The target is the sporulation protein YqfC from Eubacteriales.

Target sequence: MKKKKLQEVKSTVSEMFDLPKEITLNMPKMNLIGNSQMMVENHRGIIEYTPDLIRVNSTTGVIRVRGNQLNLRNIAADDIMINGDIKSIEFI

Starting antibody Fv, numbered sequentially along each chain: VH: QVQLVQSGGGVVQPGRSLKLSCLASGYTFTRYSMNWVKQRPGRGLEWIGRIVPLIGYTHYNQDFKDRFTISRDKSKNTLYLQMNSLRPEDTAVYYCARSRGSSYFDWGQGTLVTVSS VL: DIQMTQSPSTLSASVGDRVTITCKASENIYDYLSWYQQKPGKAPKLLIYGADSLETGVPSRFSGSGSGTDFTLTISSLQPDDFATYYCGQDYSVDATFGQGTKVEVK

Folding the sequences together gives this model.
Amino acid sequence: MKKKKLQEVKSTVSEMFDLPKEITLNMPKMNLIGNSQMMVENHRGIIEYTPDLIRVNSTTGVIRVRGNQLNLRNIAADDIMINGDIKSIEFI
Amino acid sequence: QVQLVQSGGGVVQPGRSLKLSCLASGYTFTRYSMNWVKQRPGRGLEWIGRIVPLIGYTHYNQDFKDRFTISRDKSKNTLYLQMNSLRPEDTAVYYCARSRGSSYFDWGQGTLVTVSS
Amino acid sequence: DIQMTQSPSTLSASVGDRVTITCKASENIYDYLSWYQQKPGKAPKLLIYGADSLETGVPSRFSGSGSGTDFTLTISSLQPDDFATYYCGQDYSVDATFGQGTKVEVK
């Protein structure tokens, strides 16, 4: 009985340290497929768009993507797909 | 060579509308961000907004977003600024500009808009 | 919005002088700072990008320095062609902003 209750308390405390959905729903979510495709969800605006460099605003700062022959495609209102030869991703 | 050739300016009465054009040539129009910049006579530069021509994404300076709309025609390599409900303080030269590396490295020649009774 | 404050607003100088113009950002913009030259009746012309990189075709007497919030444009030996108005501008944020300008005029 006491060991079971202690394990349940430990499990509950661990779950309490998970980020709330309300916070994670507002954060940028990035998914890479190799180095040729990158989806950015929940962006807060496109700052710069060139063949070599794309900068995107977010709640956690600016996401800078460097590469070659970069382009964009809308997925949804605040979601974009970056295509091309992606060389680096930086958070600034 | 890259050229941004502007047109569509003139003298208009307050409350009227005007649409400015910026014809781009010498580069792939859909591969770069484009911008509009305002300069009142004897004053500094004021950024109006940005467009990503490939997808039509726009972002505006809050001071302009209610009355000004940026658009483009990809088939004509042309950038537009639609200005509505014009006021005397909108009297200015308007520039289109191409950006790279956080800099405006190609500028149109400017279009004068005069708003007066 | 990130405010850009230039100093001085007006500067009187002679040919051959060393000219220094400063630009201060209200927040960290890293090196996302550009300098422009504008002459009356003409479009602005890019001089310096990335705080310290000289644009193609710009004379080497122009130089830029700084990072973060404090930036400087220097003309090592002023020439007659350099009497103009100079602007700094930032594109770090989604809302681009310019300094109010510095007019360099004949003493």

All structures and outcomes described here were predicted by a model, and none was measured in an experiment.

The first candidate put glutamine in place of heavy Leu54, in CDR-H2, and was predicted to stabilize the complex. Both side chains packed against the target's Tyr49. The differences lay elsewhere: heavy Arg31 gained a hydrogen bond to the backbone of target Gln69, and heavy Ile55 met target Arg73. The benefit may therefore have come from a small settling of the loops. This candidate became the parent, the design on which further substitutions were made.

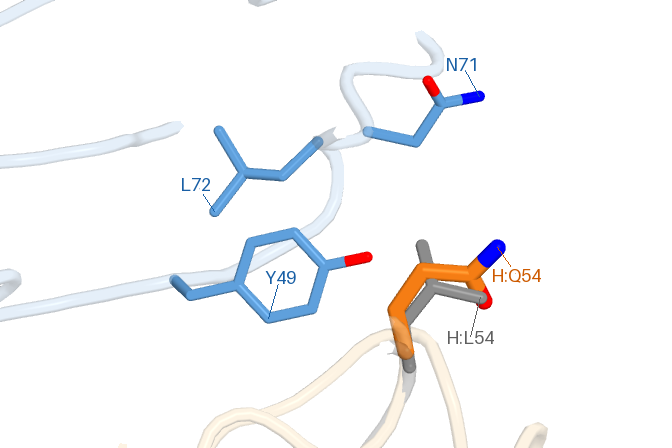
Glutamine in place of heavy Leu54, with the old side chain in gray, the new one in orange and target Tyr49, Asn71 and Leu72 in blue. Only one of the repeated predictions is pictured each time, with dashes for its possible hydrogen bonds; the discussion ignores those that don't recur across predictions.

Glutamine in place of heavy Arg31, in CDR-H1, left predicted stability about where it was. Arginine had packed on the target's Pro51 and hydrogen-bonded to the backbone of Gln69 and Leu70, whereas glutamine kept only the packing. Those bonds evidently added little, as often happens when a flexible side chain could equally well bond to water. The parent kept its arginine.

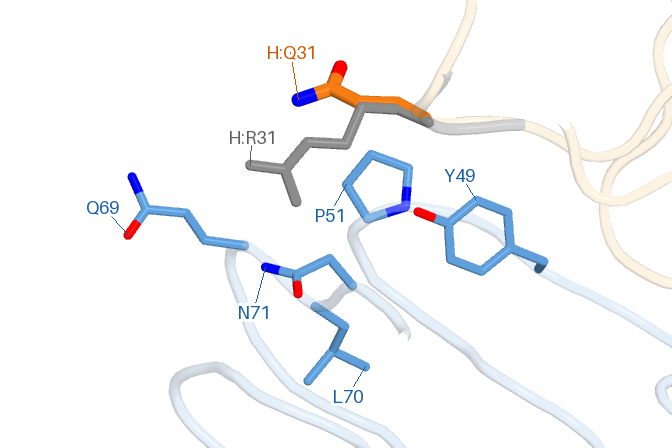
Glutamine in place of heavy Arg31, near target Pro51, Gln69 and Leu70.

Valine in place of heavy Tyr57, in CDR-H2, was expected to hurt. The tyrosine had lain against the target's Gly45 and Ile46 and made a hydrogen bond to the Ile46 backbone. Valine, short and without a polar group, retained only the packing on Ile46. It probably covered too little of this target loop, and it was not kept.

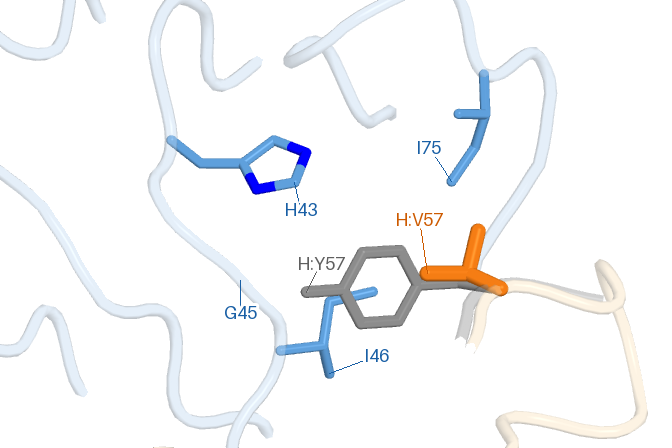
Valine in place of heavy Tyr57, near target Gly45 and Ile46.

Phenylalanine in place of heavy Tyr57 was predicted to destabilize the complex as well. Although it lacks only tyrosine's hydroxyl, it gave up the contacts with target Gly45 and Ile46 and lay against His43, Asn74 and Ile80 instead. This suggested that the hydroxyl's bond to the target backbone helped hold the ring in position. Tyrosine stayed.

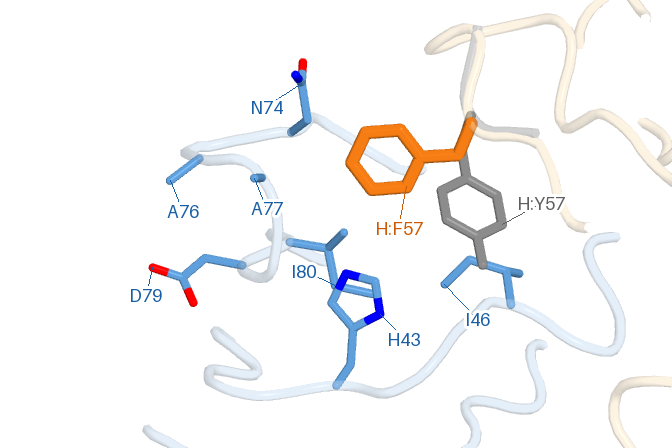
Phenylalanine in place of heavy Tyr57, with target His43, Ile46, Asn74 and Ile80.

The next candidate carried phenylalanine in place of heavy Arg50, also in CDR-H2, and the expected effect was harmful. Arginine had hydrogen-bonded to the backbone of the target's Ile46 and Ile47 while packing on Ile47. Phenylalanine has no donor to offer backbone carbonyls and merely rested on Ile46. A new backbone hydrogen bond from heavy Ser102 to target Glu48 apparently did not cover the loss, and the parent was unchanged.

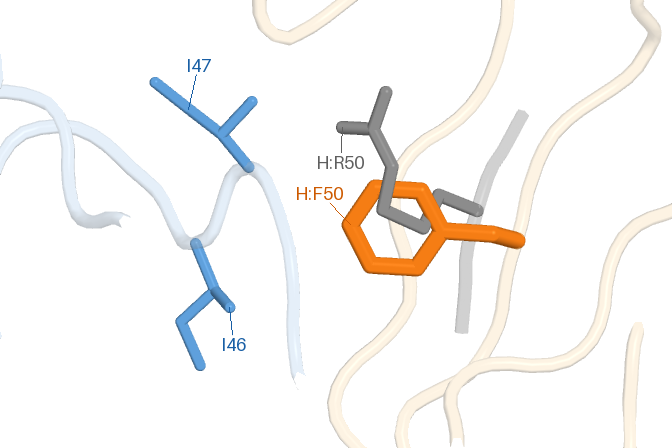
Phenylalanine in place of heavy Arg50, beside target Ile46 and Ile47.

Asparagine in place of heavy Gly101, in CDR-H3, was expected to help. Either residue bonded to the target's Glu48 through its own backbone, so the new side chain added no direct contact. However, heavy Ser102 now bonded to Glu48 through both backbone and side chain, and heavy Ser33 packed on target Tyr49, while heavy Thr30 lost its backbone bond to Tyr49. Asparagine is less flexible than glycine and may have steadied the loop in a shape that suited Glu48. This candidate became the parent.

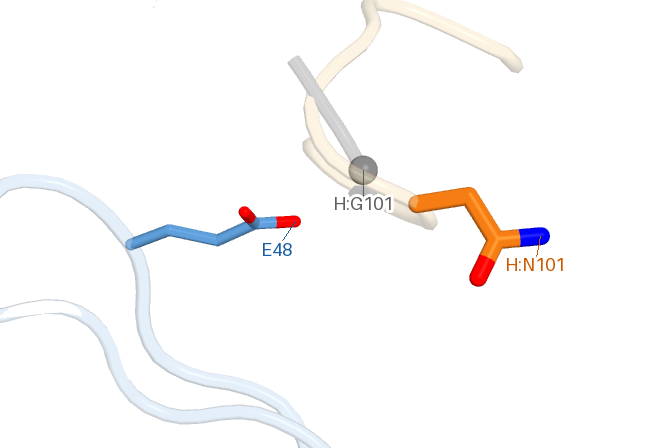
Asparagine in place of heavy Gly101, beside target Glu48.

With alanine in place of heavy Ile55, in CDR-H2, the complex was predicted to be destabilized. Isoleucine had spanned the target's Leu72 and Arg73, but alanine's methyl group reached only Leu72. Nearby, heavy Tyr57 picked up target His43 and lost its hydrogen bond to the Ile46 backbone. The larger nonpolar side chain probably both covered the target strand and supported its neighbor, and it was retained.

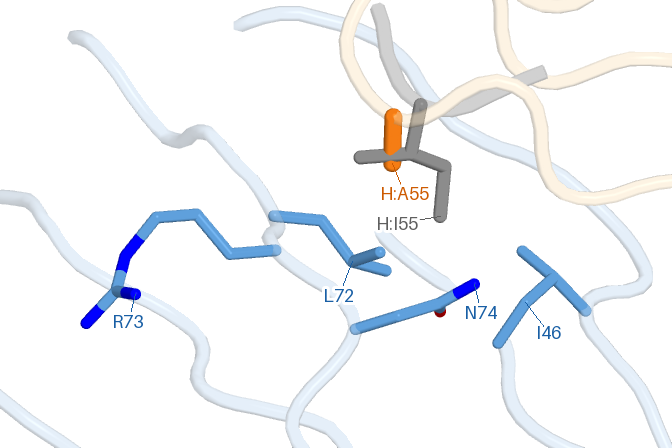
Alanine in place of heavy Ile55, near target Leu72, Arg73 and Asn74.

Tryptophan in place of light Ser93, in CDR-L3, was expected neither to help nor to hurt. Serine had only grazed the target's Ile47, and tryptophan packed on Asn57. There was evidently room for a large ring, but laying it against a polar residue may have offered little to gain. The substitution was not carried forward.

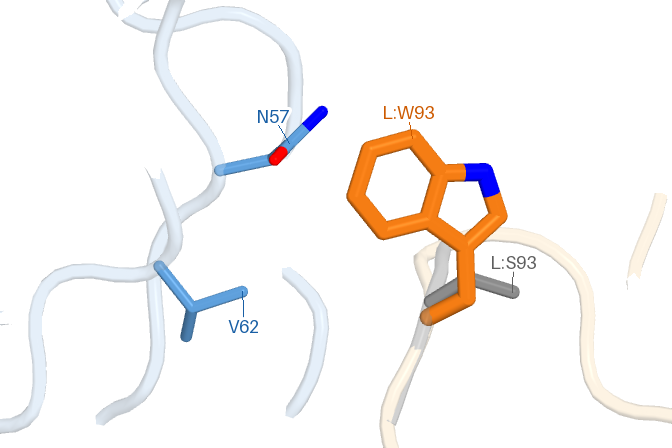
Tryptophan in place of light Ser93, near target Asn57 and Val62.

Phenylalanine in place of heavy Tyr57 was then tried on the parent that contained heavy Asn101, and it was again predicted to destabilize the complex. As before, the ring left the target's Gly45 and Ile46 for His43, Asn74 and Ile80, and the bond to the Ile46 backbone disappeared. Seeing this in a second background strengthened the case for the hydroxyl, and tyrosine remained.

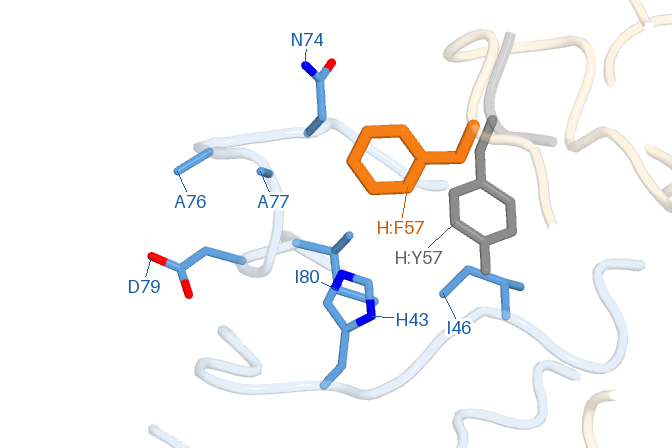
Phenylalanine in place of heavy Tyr57, shown with target His43, Ile46, Asn74 and Ile80.

Valine in place of heavy Gln54 made no appreciable difference to predicted stability. It packed on the target's Tyr49, just as glutamine and the original leucine had. Since a small nonpolar residue did as well as a polar one, glutamine's earlier advantage was unlikely to have come from its amide. The contacts did not explain why leucine had fared less well. Glutamine stayed in the parent.

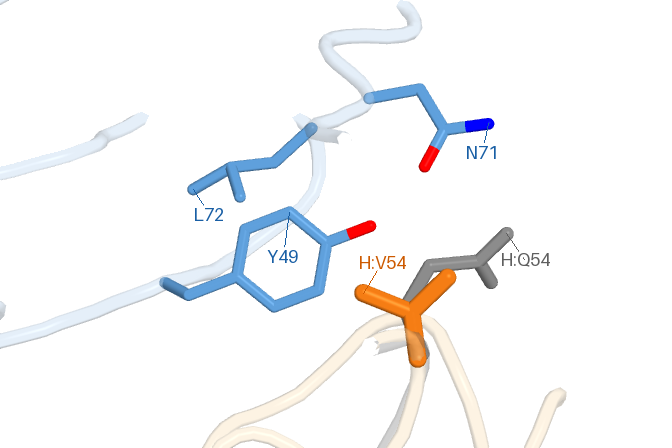
Valine in place of heavy Gln54, near target Tyr49, Asn71 and Leu72.

A candidate with phenylalanine in place of light Asp91, in CDR-L3, was predicted to stabilize the complex. Aspartate had formed a salt bridge with the target's Arg55, but it also sat close to the negative charge of Glu48. Phenylalanine removed both interactions and preserved the backbone hydrogen bond to Arg55. Elsewhere, heavy Tyr57 gained packing on target His43, and heavy Asn101 lost its backbone bond to Glu48. Relieving the repulsion, along with the cost of drawing a carboxylate out of water, plausibly outweighed the salt bridge. This became the new parent.

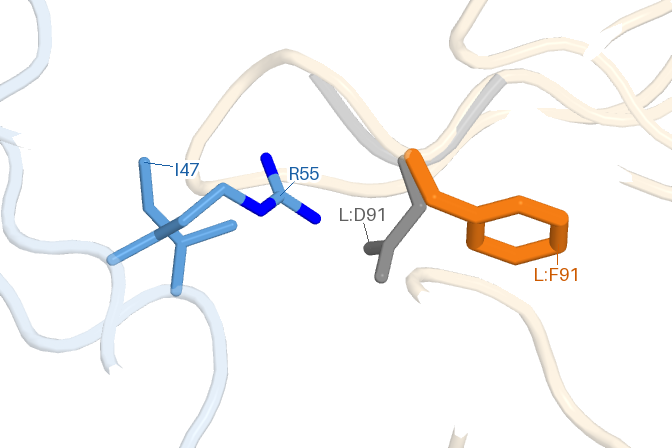
Phenylalanine in place of light Asp91, near target Ile47 and Arg55.

Glutamine in place of heavy Ser99, in CDR-H3, came out about even with the parent in predicted stability. Serine had scarcely reached the target's Glu48 and Thr50. Glutamine packed on Glu48 and hydrogen-bonded to the Ile47 backbone, and heavy Asn101 recovered its bond to Glu48. The cost of ordering and burying a longer polar side chain may have canceled these gains, and serine was kept.

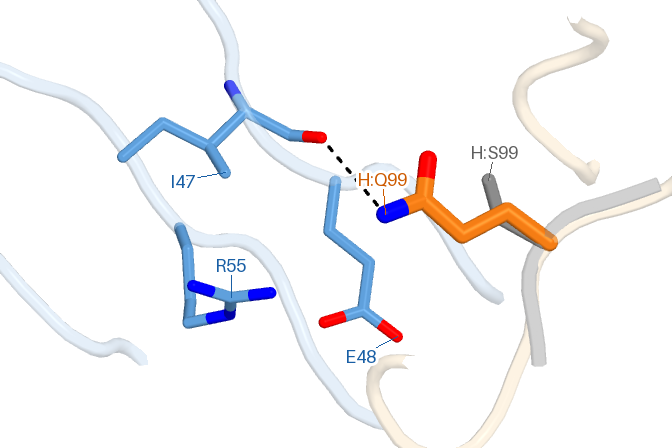
Glutamine in place of heavy Ser99, near target Ile47, Glu48 and Arg55.

Valine in place of light Ser93 was expected to hurt. Like serine, it only brushed the target's Ile47. Light Phe91 gained packing on Ile47 and heavy Asn101 regained its bond to Glu48, while heavy Ser33 lost its packing on target Tyr49. These mixed shifts gave no clear explanation, and size alone was an unlikely cause because tryptophan had been tolerated in an earlier parent. The substitution was dropped.

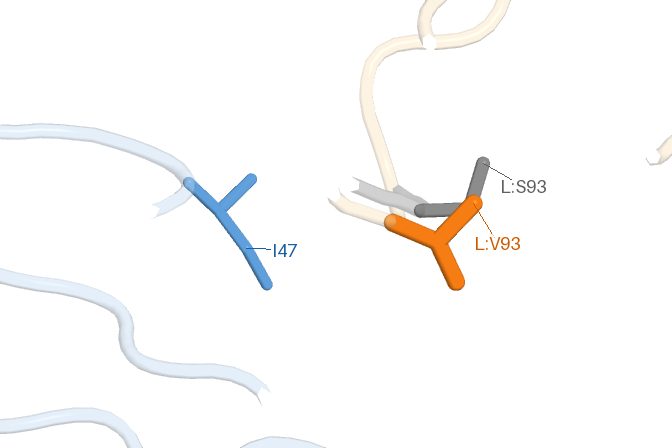
Valine in place of light Ser93, beside target Ile47.

Serine in place of heavy Tyr32, in CDR-H1, was predicted to destabilize the complex severely. The tyrosine had packed on the target's Thr50 and Pro51, whereas serine made only glancing contact with them and with Tyr49. Heavy Tyr57 also lost target His43, although heavy Asn101 regained its bond to Glu48. Aromatic rings pack well against proline, and losing that broad surface was the likely reason for so large a penalty. The parent kept Tyr32.

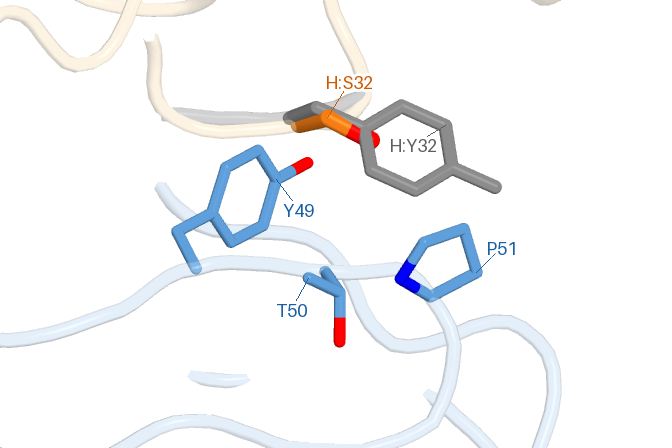
Serine in place of heavy Tyr32, near target Tyr49, Thr50 and Pro51.

Lysine in place of heavy Arg50 conserved the positive charge and was expected to hurt. It still hydrogen-bonded to the backbone of the target's Ile46 and Ile47, but the packing on Ile47 was gone, as was the contact of heavy Tyr57 with target His43. Taken with the phenylalanine result, this suggested that arginine suited the site because its flat guanidinium end could both donate hydrogen bonds and lie against Ile47. Arginine was retained.

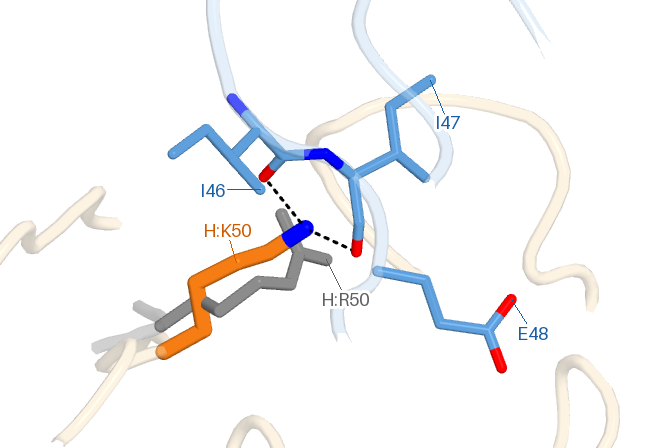
Lysine in place of heavy Arg50, near target Ile46, Ile47 and Glu48.

For arginine in place of heavy Tyr57, the prediction was a destabilized complex. Arginine packed on the target's Ile46 and Ile80 and hydrogen-bonded to His43, Asn74 and the backbone of Ala76 and Ala77. Heavy Thr30 and Ile55 also gained backbone bonds, to target Tyr49 and Asn74 respectively. Yet, like valine and phenylalanine, arginine gave up the packing on Gly45 and the bond to the Ile46 backbone. That particular fit seemed to be worth more than a wider polar network, and tyrosine stayed.

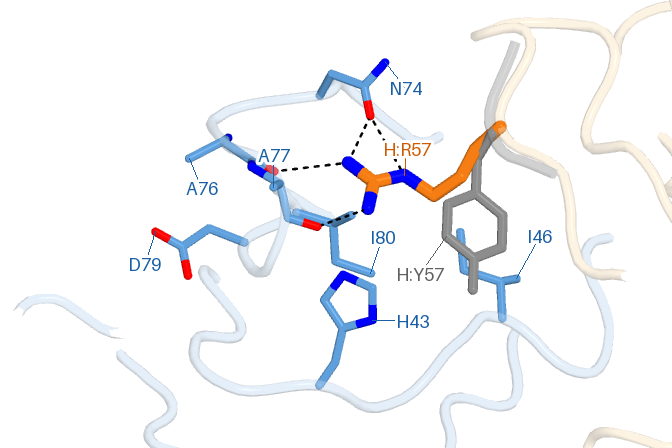
Arginine in place of heavy Tyr57, with target His43, Ile46, Asn74, Ala76, Ala77 and Ile80.

Phenylalanine in place of heavy Ser102, in CDR-H3, was expected to hurt. The backbone hydrogen bond to the target's Glu48 survived, but the one made by the serine hydroxyl was lost, and the ring found no packing in exchange. Heavy Asn101 regained its bond to Glu48, and heavy Tyr57 lost target His43. A small donor probably suited the carboxylate better than a bulky nonpolar group, so serine remained.

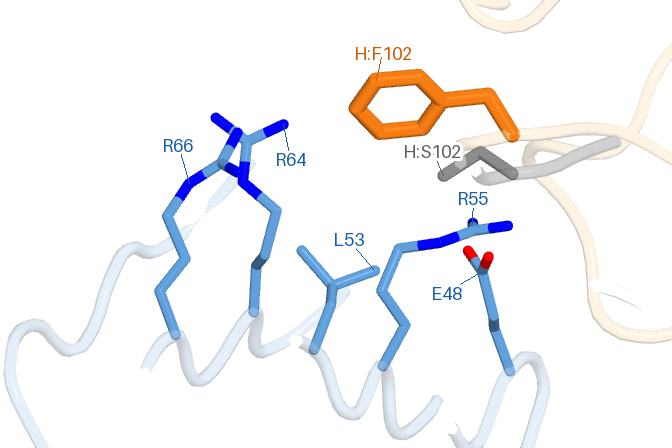
Phenylalanine in place of heavy Ser102, near target Glu48, Arg55 and Arg64.

The best design overall combined glutamine in place of heavy Leu54, asparagine in place of heavy Gly101 and phenylalanine in place of light Asp91. Together they were predicted to stabilize the complex greatly relative to the start, and the interface was modeled with confidence.

Final design: VH: QVQLVQSGGGVVQPGRSLKLSCLASGYTFTRYSMNWVKQRPGRGLEWIGRIVPQIGYTHYNQDFKDRFTISRDKSKNTLYLQMNSLRPEDTAVYYCARSRNSSYFDWGQGTLVTVSS VL: DIQMTQSPSTLSASVGDRVTITCKASENIYDYLSWYQQKPGKAPKLLIYGADSLETGVPSRFSGSGSGTDFTLTISSLQPDDFATYYCGQFYSVDATFGQGTKVEVK

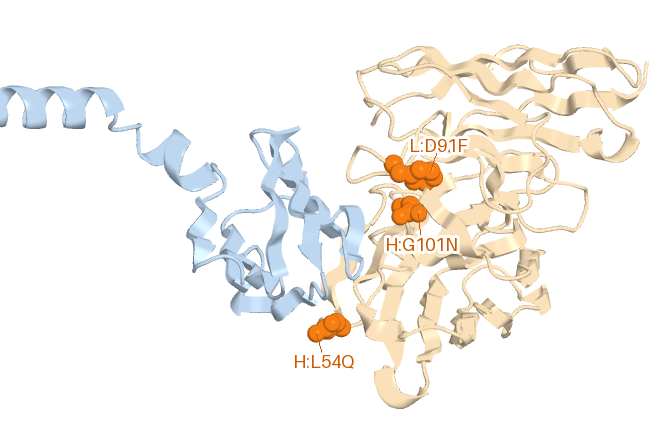
The whole final complex, with the target in pale blue, the binder in pale orange and the side chains that differ from the start as orange spheres.

The predictions favored a binder that followed the target from Gly45 to Pro51, pairing with its backbone and covering its side chains. The strongest preference was for the aromatic ring of heavy Tyr32 on target Thr50 and Pro51. Heavy Tyr57 appeared to need both ring and hydroxyl at Gly45 and Ile46, and heavy Arg50 both hydrogen bonding and packing at Ile47. Target Leu72 and Arg73 favored a sizable nonpolar partner such as heavy Ile55. Around target Glu48, the favored arrangement was a small donor at heavy 102, asparagine over glycine at heavy 101, and uncharged phenylalanine over aspartate at light 91. Heavy Ser33 on target Tyr49, and light Tyr30, Tyr32 and Tyr92 over the patch formed by target Arg55, Val62, Arg64 and Ile92, also contributed contacts but were never varied.

Heavy 31 and 99 tolerated glutamine, heavy 54 did about equally well with glutamine or valine, and light 93 accepted tryptophan but not valine. The predictions argued against shrinking heavy Tyr32 or Ile55, against even conservative replacements of heavy Arg50 or Tyr57, and against a negative charge beside target Glu48, even one that formed a salt bridge with Arg55.